# Nanobody variants against archaeal elongation factor 1-beta

The nanobody covers a patch of archaeal elongation factor 1-beta built from strands and adjoining loops. One side is hydrophobic, with a phenylalanine presented on a loop, while the other offers acidic side chains and accessible backbone. All structures and binding outcomes here are computed, and none has been measured.

Target sequence: MGEVVASLKLLPAEADTDLEALKKKLAETLPSEVRIYKFEEEPIAFGLKALIAHLVLPEDQTGKMEEVEEAVKKVEGVGEVEVLMVRRF

Starting nanobody: QLQLVESGGGLVQAGGSLRLSCTASGSPNIWGWFRQGPGKEREFVAVILLSVGRIYYVDSVKGRFTISRDNAKNTLYLQMNSLKSEDTAVYYCAAVRYTDPPEEYWGKGTRVTVSS

Here is the predicted structure of the unmutated complex.
Amino acid sequence: MGEVVASLKLLPAEADTDLEALKKKLAETLPSEVRIYKFEEEPIAFGLKALIAHLVLPEDQTGKMEEVEEAVKKVEGVGEVEVLMVRRF
Amino acid sequence: QLQLVESGGGLVQAGGSLRLSCTASGSPNIWGWFRQGPGKEREFVAVILLSVGRIYYVDSVKGRFTISRDNAKNTLYLQMNSLKSEDTAVYYCAAVRYTDPPEEYWGKGTRVTVSS
């Protein structure tokens, strides 16, 4: 088990944030050693949705999770980032 | 069980301002405003996610409308500036409580008419 899955909940920056565009920007922005395992959309209320990103990253890289969180926060369309869980494969 | 009472609607000239109030009988998790114009579907106006303090607005009101609240009075406000005839609608206070399942609550609405 040399990898971990980090599940991040992303609140959109705006009510009309295009979640498909956001997924694409995330894929373009994340460090090369990080891959996107899966996206999920979670209803918040009143038609507003959060994006759940499930990321796979190397277990043995110090500071990698912080780097990933910072990269995700910088993506246009991301309002808030919450780490839901981190688990080994 | 959560009751929402709106007030502050009325007749106002285009370019004018109006403040709507919504008093709640309890503590919502998500709180905001919707509106329904003549012959139109109900549309989202503004909402606050109270746990994180994040506020969302529909594009048509950004820069003109501001959501705020008074915790002591358990009241949510909608400050509406630079009003346009397109803002004419019945404005509804809405809330969600995180119950299992989550529950939505709606006020009876307050009418806003913007004259040219």

Numbering is sequential along each chain and follows no antibody scheme. Initially, binder residues I30, F34, V47, A94, V96, E104 and W106 surround target F46, while binder Y56 and R54 lie along the target stretch from P12 to A15. Each candidate is compared with the parent sequence, the best design up to that point. Mutations always refer to the binder.

## Y56V and V96Y

Y56 hydrogen-bonds to the backbone of target P12 and lies against P12, E14, A15 and L48, while V96 touches target F46. Replacing both is predicted to diminish binding greatly. The candidate has no reliable pose, so its contacts are unknown. Valine may leave a gap at 56, or tyrosine may crowd F46.

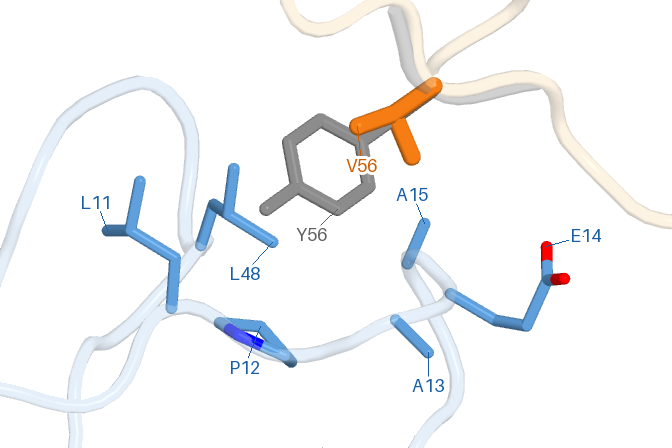
Y56V overlaid on the parent pose, with the old side chain gray, the new one orange, and target L11 to A15 and L48 blue. In every panel, a dashed line is a polar contact in that particular model; a bond that most other predictions lack is treated as absent in the text.

## I30V and P102Y

I30 rests against target I44, A45 and F46, and P102 has no consistent target contact. Computed binding goes up, and this candidate becomes the parent sequence.

V30 keeps A45 and F46, Y102 grazes target I44 to F46, and binder Y98 gains a hydrogen bond to the I44 backbone. A smaller residue at 30 or the removal of proline's constraint may help the binder loops settle, but neither mutation is tested alone.

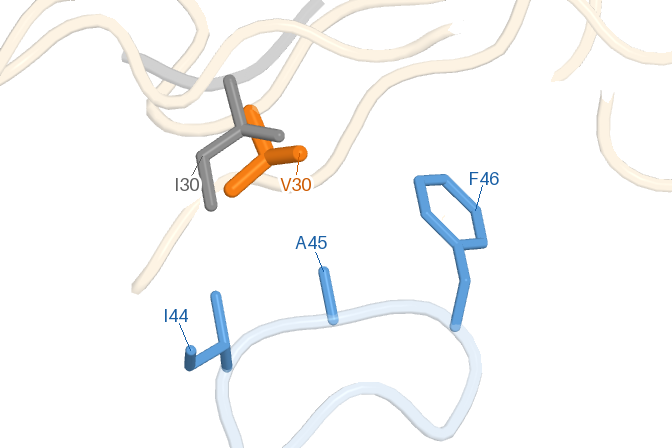
I30V beside target I44, A45 and F46.

## V47Y and E104W

Aromatic residues replace V47 and E104, both in contact with target F46. The result is a large predicted loss, with no dependable placement of the binder. The space around F46 is already well lined, so one or both rings probably overfill it.

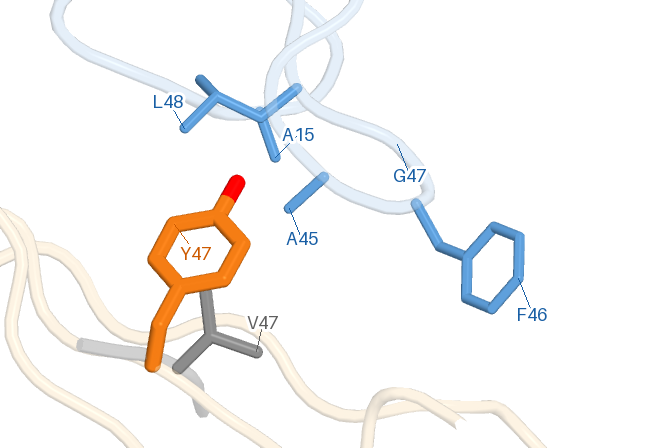
V47Y with target A15 and A45 to L48.

## Y56S and Y102E

This candidate changes Y56, bonded to the target P12 backbone, and Y102, which skims target I44 to F46. It ranks far lower, and no convincing complex emerges. Serine probably cannot reach what tyrosine covers, and glutamate may be a poor neighbor for a hydrophobic stretch.

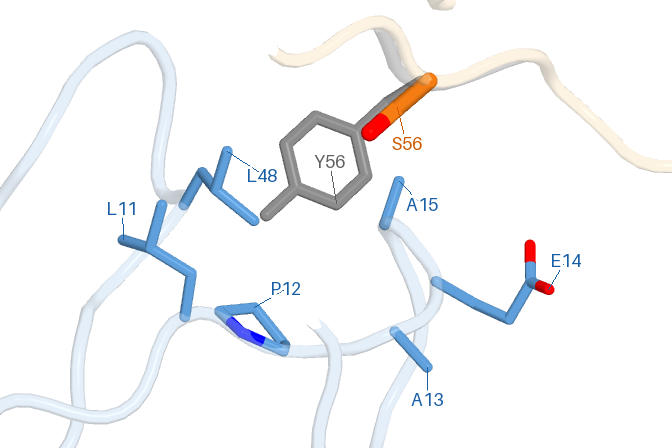
Y56S overlaid on the parent pose, near target L11 to A15 and L48.

## P28V and S51R

Neither P28 nor S51 touches the target consistently. Their replacement is predicted to boost binding, and both mutations join the parent sequence.

R51 forms a salt bridge with target E82, although it also approaches the like-charged K9. V28 makes no regular contact. Binder L49 picks up target L48, and binder Y98 loses its hydrogen bond. The new charge pair is the likeliest explanation, but an indirect effect of V28 cannot be excluded.

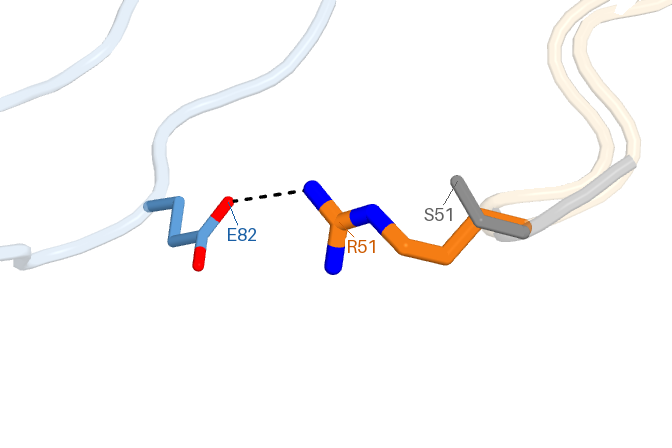
S51R with target E82.

## W31M and D100N

W31 and D100 both lack a stable partner on the target. Mutating them is predicted to be deleterious.

M31 and N100 find no partner either, but other contacts shift. Binder Y102 moves from target P43 to A45 and the F46 backbone, binder V47 closes on F46, and binder L49 leaves target L48. These exchanges do not clearly explain the loss.

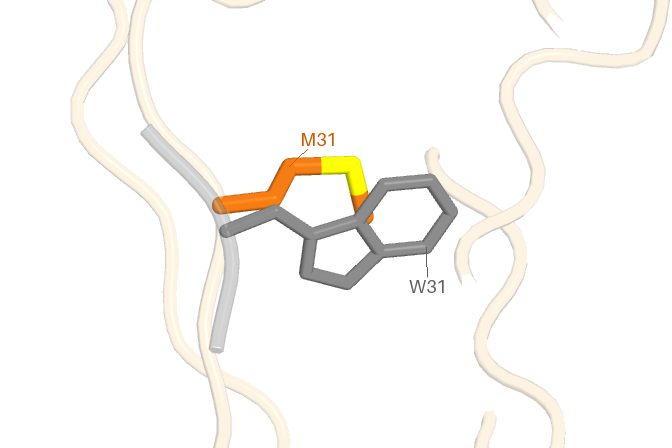
W31M, with no target residue near enough to draw.

## P101S and E104D

P101 brushes target P43 to F46, and E104 lies against F46. With serine and aspartate in their places, computed binding goes down.

S101 has no lasting contact, while D104 still meets F46 and binder V47 also packs there. Proline's rigidity may help shape this binder loop, though the shorter acid could contribute to the loss too.

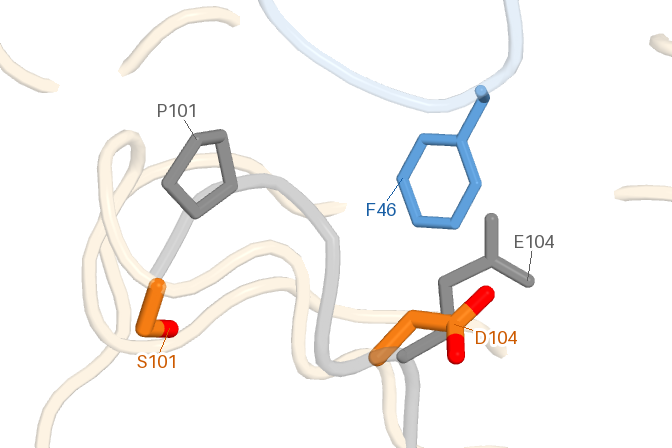
P101S and E104D near target F46, with the parent binder overlaid on the new pose.

## A94V and E104Y

A94 and E104 both border target F46, and both grow larger here. The pair is predicted to be neutral, so the parent sequence stays as it is.

V94 and Y104 retain F46. Binder Y98 and Y102 gain hydrogen bonds to the backbone of target I44 and P43, respectively, while binder V30 loses F46 and binder L49 loses target L48. The changes may offset each other, and the rim around F46 appears to accept some added bulk.

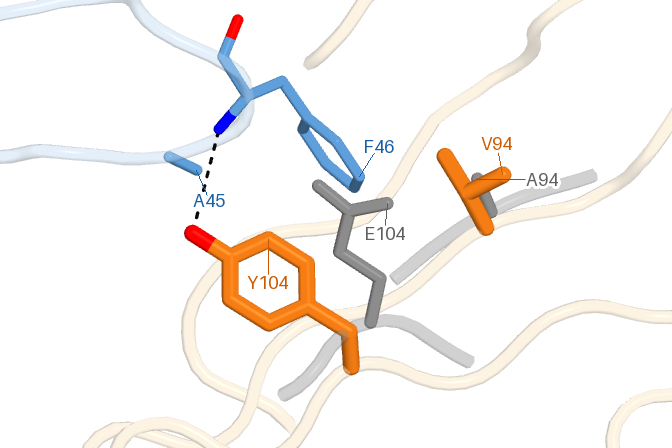
E104Y and A94V beside target A45 and F46.

## V30M and P101V

V30 contacts target A45 and F46, and P101 sits lightly along target P43 to F46. These mutations are predicted to be strongly deleterious.

M30 touches I44 and A45 but not F46, and V101 has no regular contact. Binder Y102 slips from P43 to A45, and binder L49 loses target L48. A long side chain at 30 may displace the binder, and losing proline may loosen the loop.

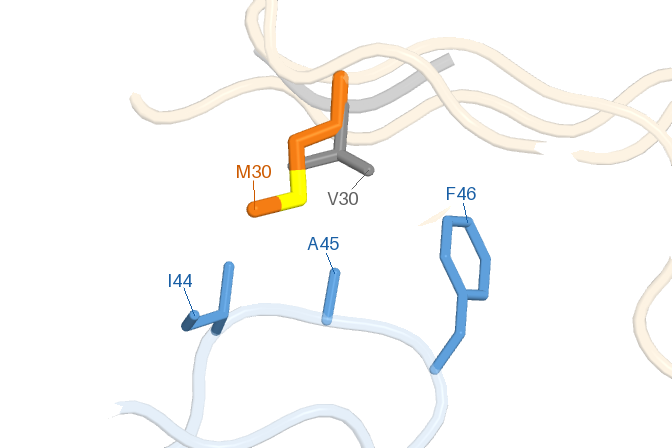
V30M against target I44, A45 and F46.

## Y56K and Y102A

Y56 spans target P12 to A15 and L48, and Y102 now rests on target P43. Computed binding drops sharply with lysine and alanine, and the pose becomes uncertain. Lysine might seem suited to the nearby acidic E14, but a flexible chain is probably a poor substitute for a flat ring. The trimming of Y102 may add to the cost.

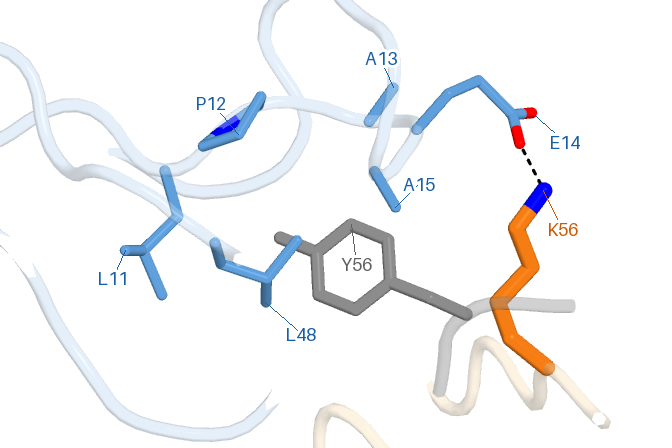
Y56K with target L11 to A15 and L48.

## R51Y and R54G

R51 pairs with target E82. R54 forms a salt bridge with target E80, packs against G79 and E80, and hydrogen-bonds to the backbone of A13 and G79. Removing both arginines brings a large predicted loss.

Neither Y51 nor G54 holds a target contact, although binder V52 now reaches target L11. This acidic edge appears to favor long, positive side chains, but the cost cannot be divided between the two positions.

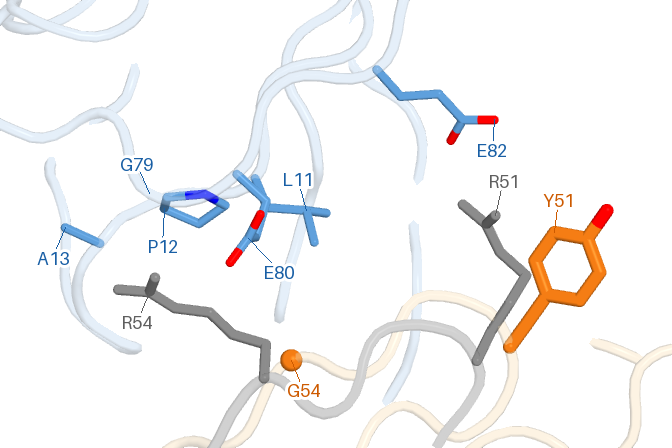
R54G and R51Y with target L11 to A13, G79, E80 and E82.

## V47L and T99P

In the current parent sequence, V47 only just reaches target F46, and T99 has no stable contact. The candidate ranks higher, and both mutations are carried forward.

L47 packs against F46, while P99 stays without a regular partner. Binder Y98 regains its hydrogen bond to the target I44 backbone, though binder V30 loses F46 and binder L49 loses target L48. Leucine plausibly fills a gap too small for the tyrosine tried earlier. Proline may also steady the loop that carries Y98.

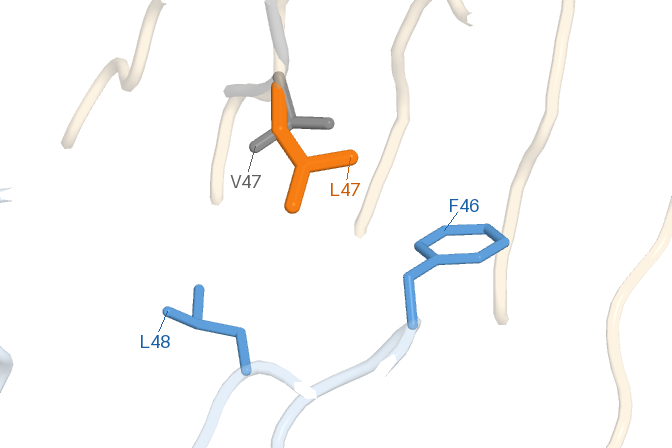
V47L beside target F46 and L48.

## V96Y and E104M

V96 touches target A45 and F46, and E104 also meets F46. This pair is predicted to diminish binding severely, leaving no trustworthy pose. Both candidates containing V96Y fare this way, whereas position 104 accepts tyrosine in a neutral one. Crowding at 96 is therefore the likelier cause, though it is never isolated.

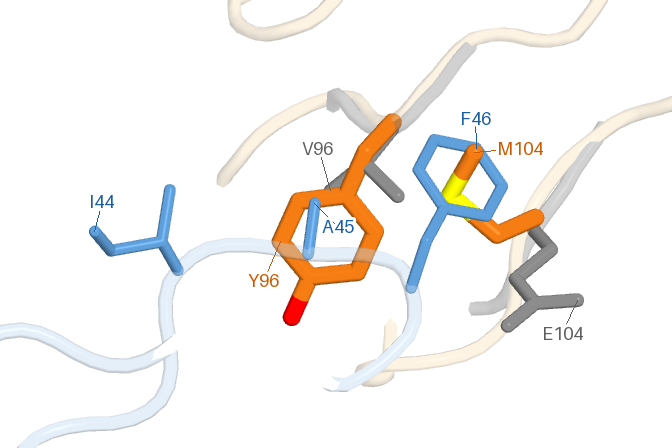
V96Y and E104M overlaid on the parent pose, near target I44 to F46.

## Y56L and Y98V

Both tyrosines hydrogen-bond to target backbone, Y56 at P12 and Y98 at I44. With aliphatic replacements, the candidate ranks far below the parent sequence.

L56 keeps only target L48, V98 has no consistent contact, and binder R54 loses its bond to target G79. Hydrophobicity alone seems insufficient where the target offers polar backbone groups.

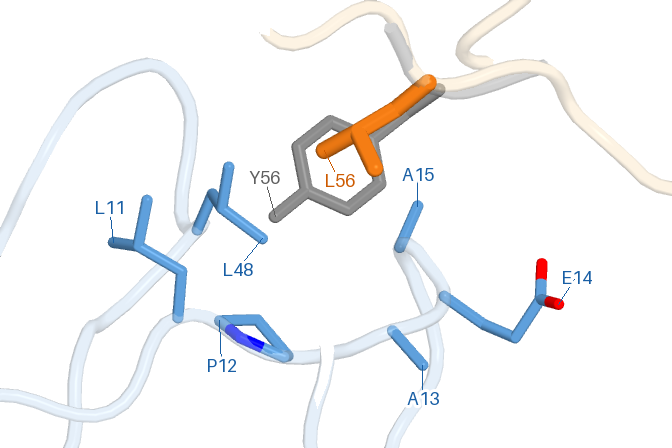
Y56L with target L11 to A15 and L48.

## V30L and Y102M

V30 sits against target A45, and Y102 against target P43. Computed binding goes down steeply when they become leucine and methionine.

L30 adds target I44, but M102 makes no lasting contact, binder Y98 loses its bond to I44, and binder P101 leaves P43. As with methionine at 30, a larger residue may push the neighboring loop away, although losing the Y102 ring could do the same.

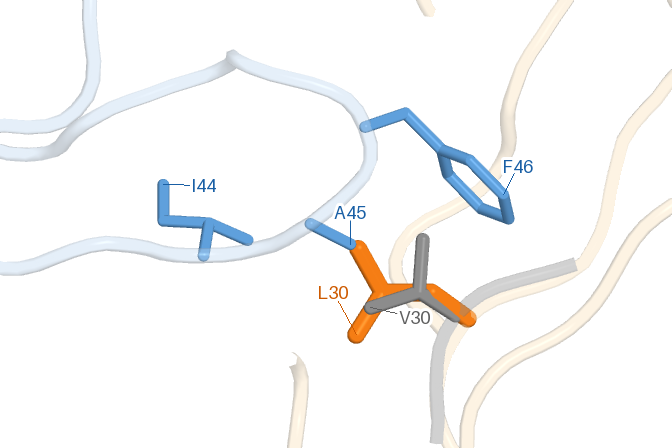
V30L beside target I44, A45 and F46.

## Y56F and Y98R

Y56, bonded to the target P12 backbone, gives up its hydroxyl, and Y98, bonded to the target I44 backbone, becomes arginine. The predicted loss is large.

F56 still covers target A13 to A15 and L48 but no longer engages P12, and R98 finds no stable partner. Binder R54 also loses its bond to target G79 and its packing against E80. This suggests that the Y56 hydroxyl helps position the region, though Y98R may account for some or all of the loss.

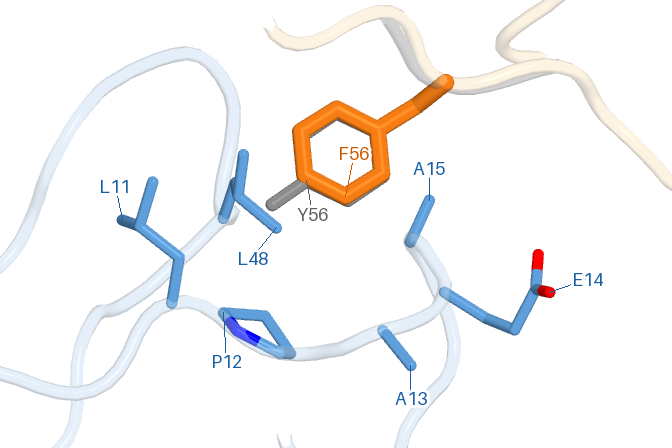
Y56F alongside target L11 to A15 and L48.

## Y56L and Y102A

Y56 covers target P12 to A15 and L48, and Y102 contacts target P43. The combination is predicted to be highly deleterious, and the binder has no well-defined position. Y56L yields a pose in the earlier candidate that retains Y102, so removing support on both sides of this interface may be especially disruptive.

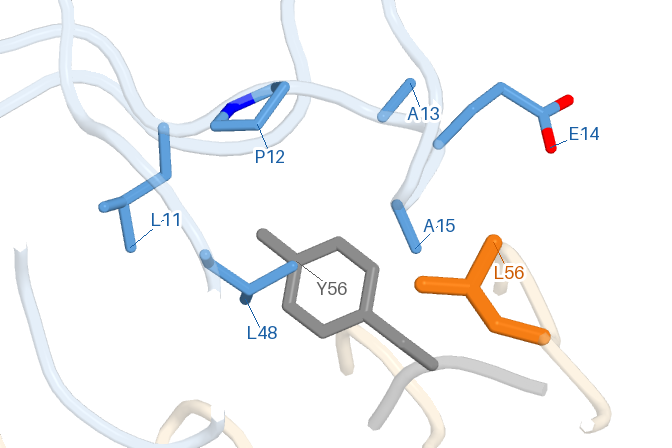
Y56L near target L11 to A15 and L48.

## The highest-ranked design

The best design carries P28V, I30V, V47L, S51R, T99P and P102Y. Its computed binding is far above that of the start, and its interface is predicted with confidence.

Final nanobody: QLQLVESGGGLVQAGGSLRLSCTASGSVNVWGWFRQGPGKEREFVALILLRVGRIYYVDSVKGRFTISRDNAKNTLYLQMNSLKSEDTAVYYCAAVRYPDPYEEYWGKGTRVTVSS

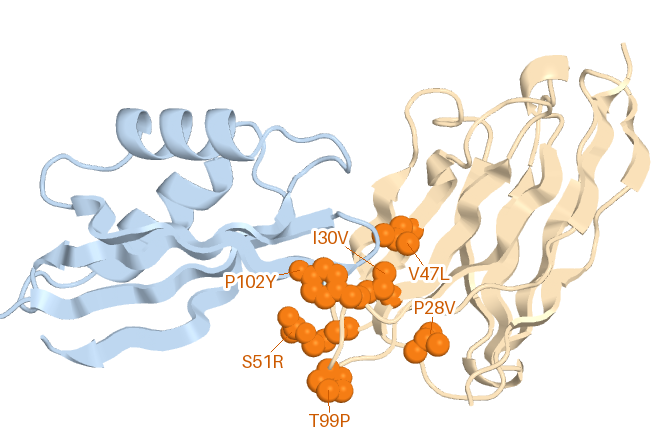
The final complex, with the target pale blue, the binder pale orange, and side chains that differ from the start as orange spheres.

## What the predictions favor

The predictions favor a close-fitting, largely hydrophobic pocket for target F46, formed by binder F34, L47, A94, V96, E104 and W106. Leucine suits position 47, and compact valines suit 96 and the nearby 30. Candidates with tyrosine at 47 or 96, or with methionine or leucine at 30, rank far lower, while 94 and 104 show some latitude.

Along the target backbone, tyrosine is favored at binder position 56, where it combines broad packing with a hydrogen bond to target P12. Every candidate replacing it has a large predicted loss. At the acidic edge, arginines at binder positions 54 and 51 pair with target E80 and E82. Beside target P43 and I44, the preferred binder loop has tyrosines at 98 and 102 and prolines at 99 and 101.

Because the mutations come in pairs, these individual preferences remain inferences. Together, the predictions argue against overfilling the F46 pocket, removing the interface tyrosines or arginines, and assuming that binder residues without target contacts, such as W31 and D100, are free to change.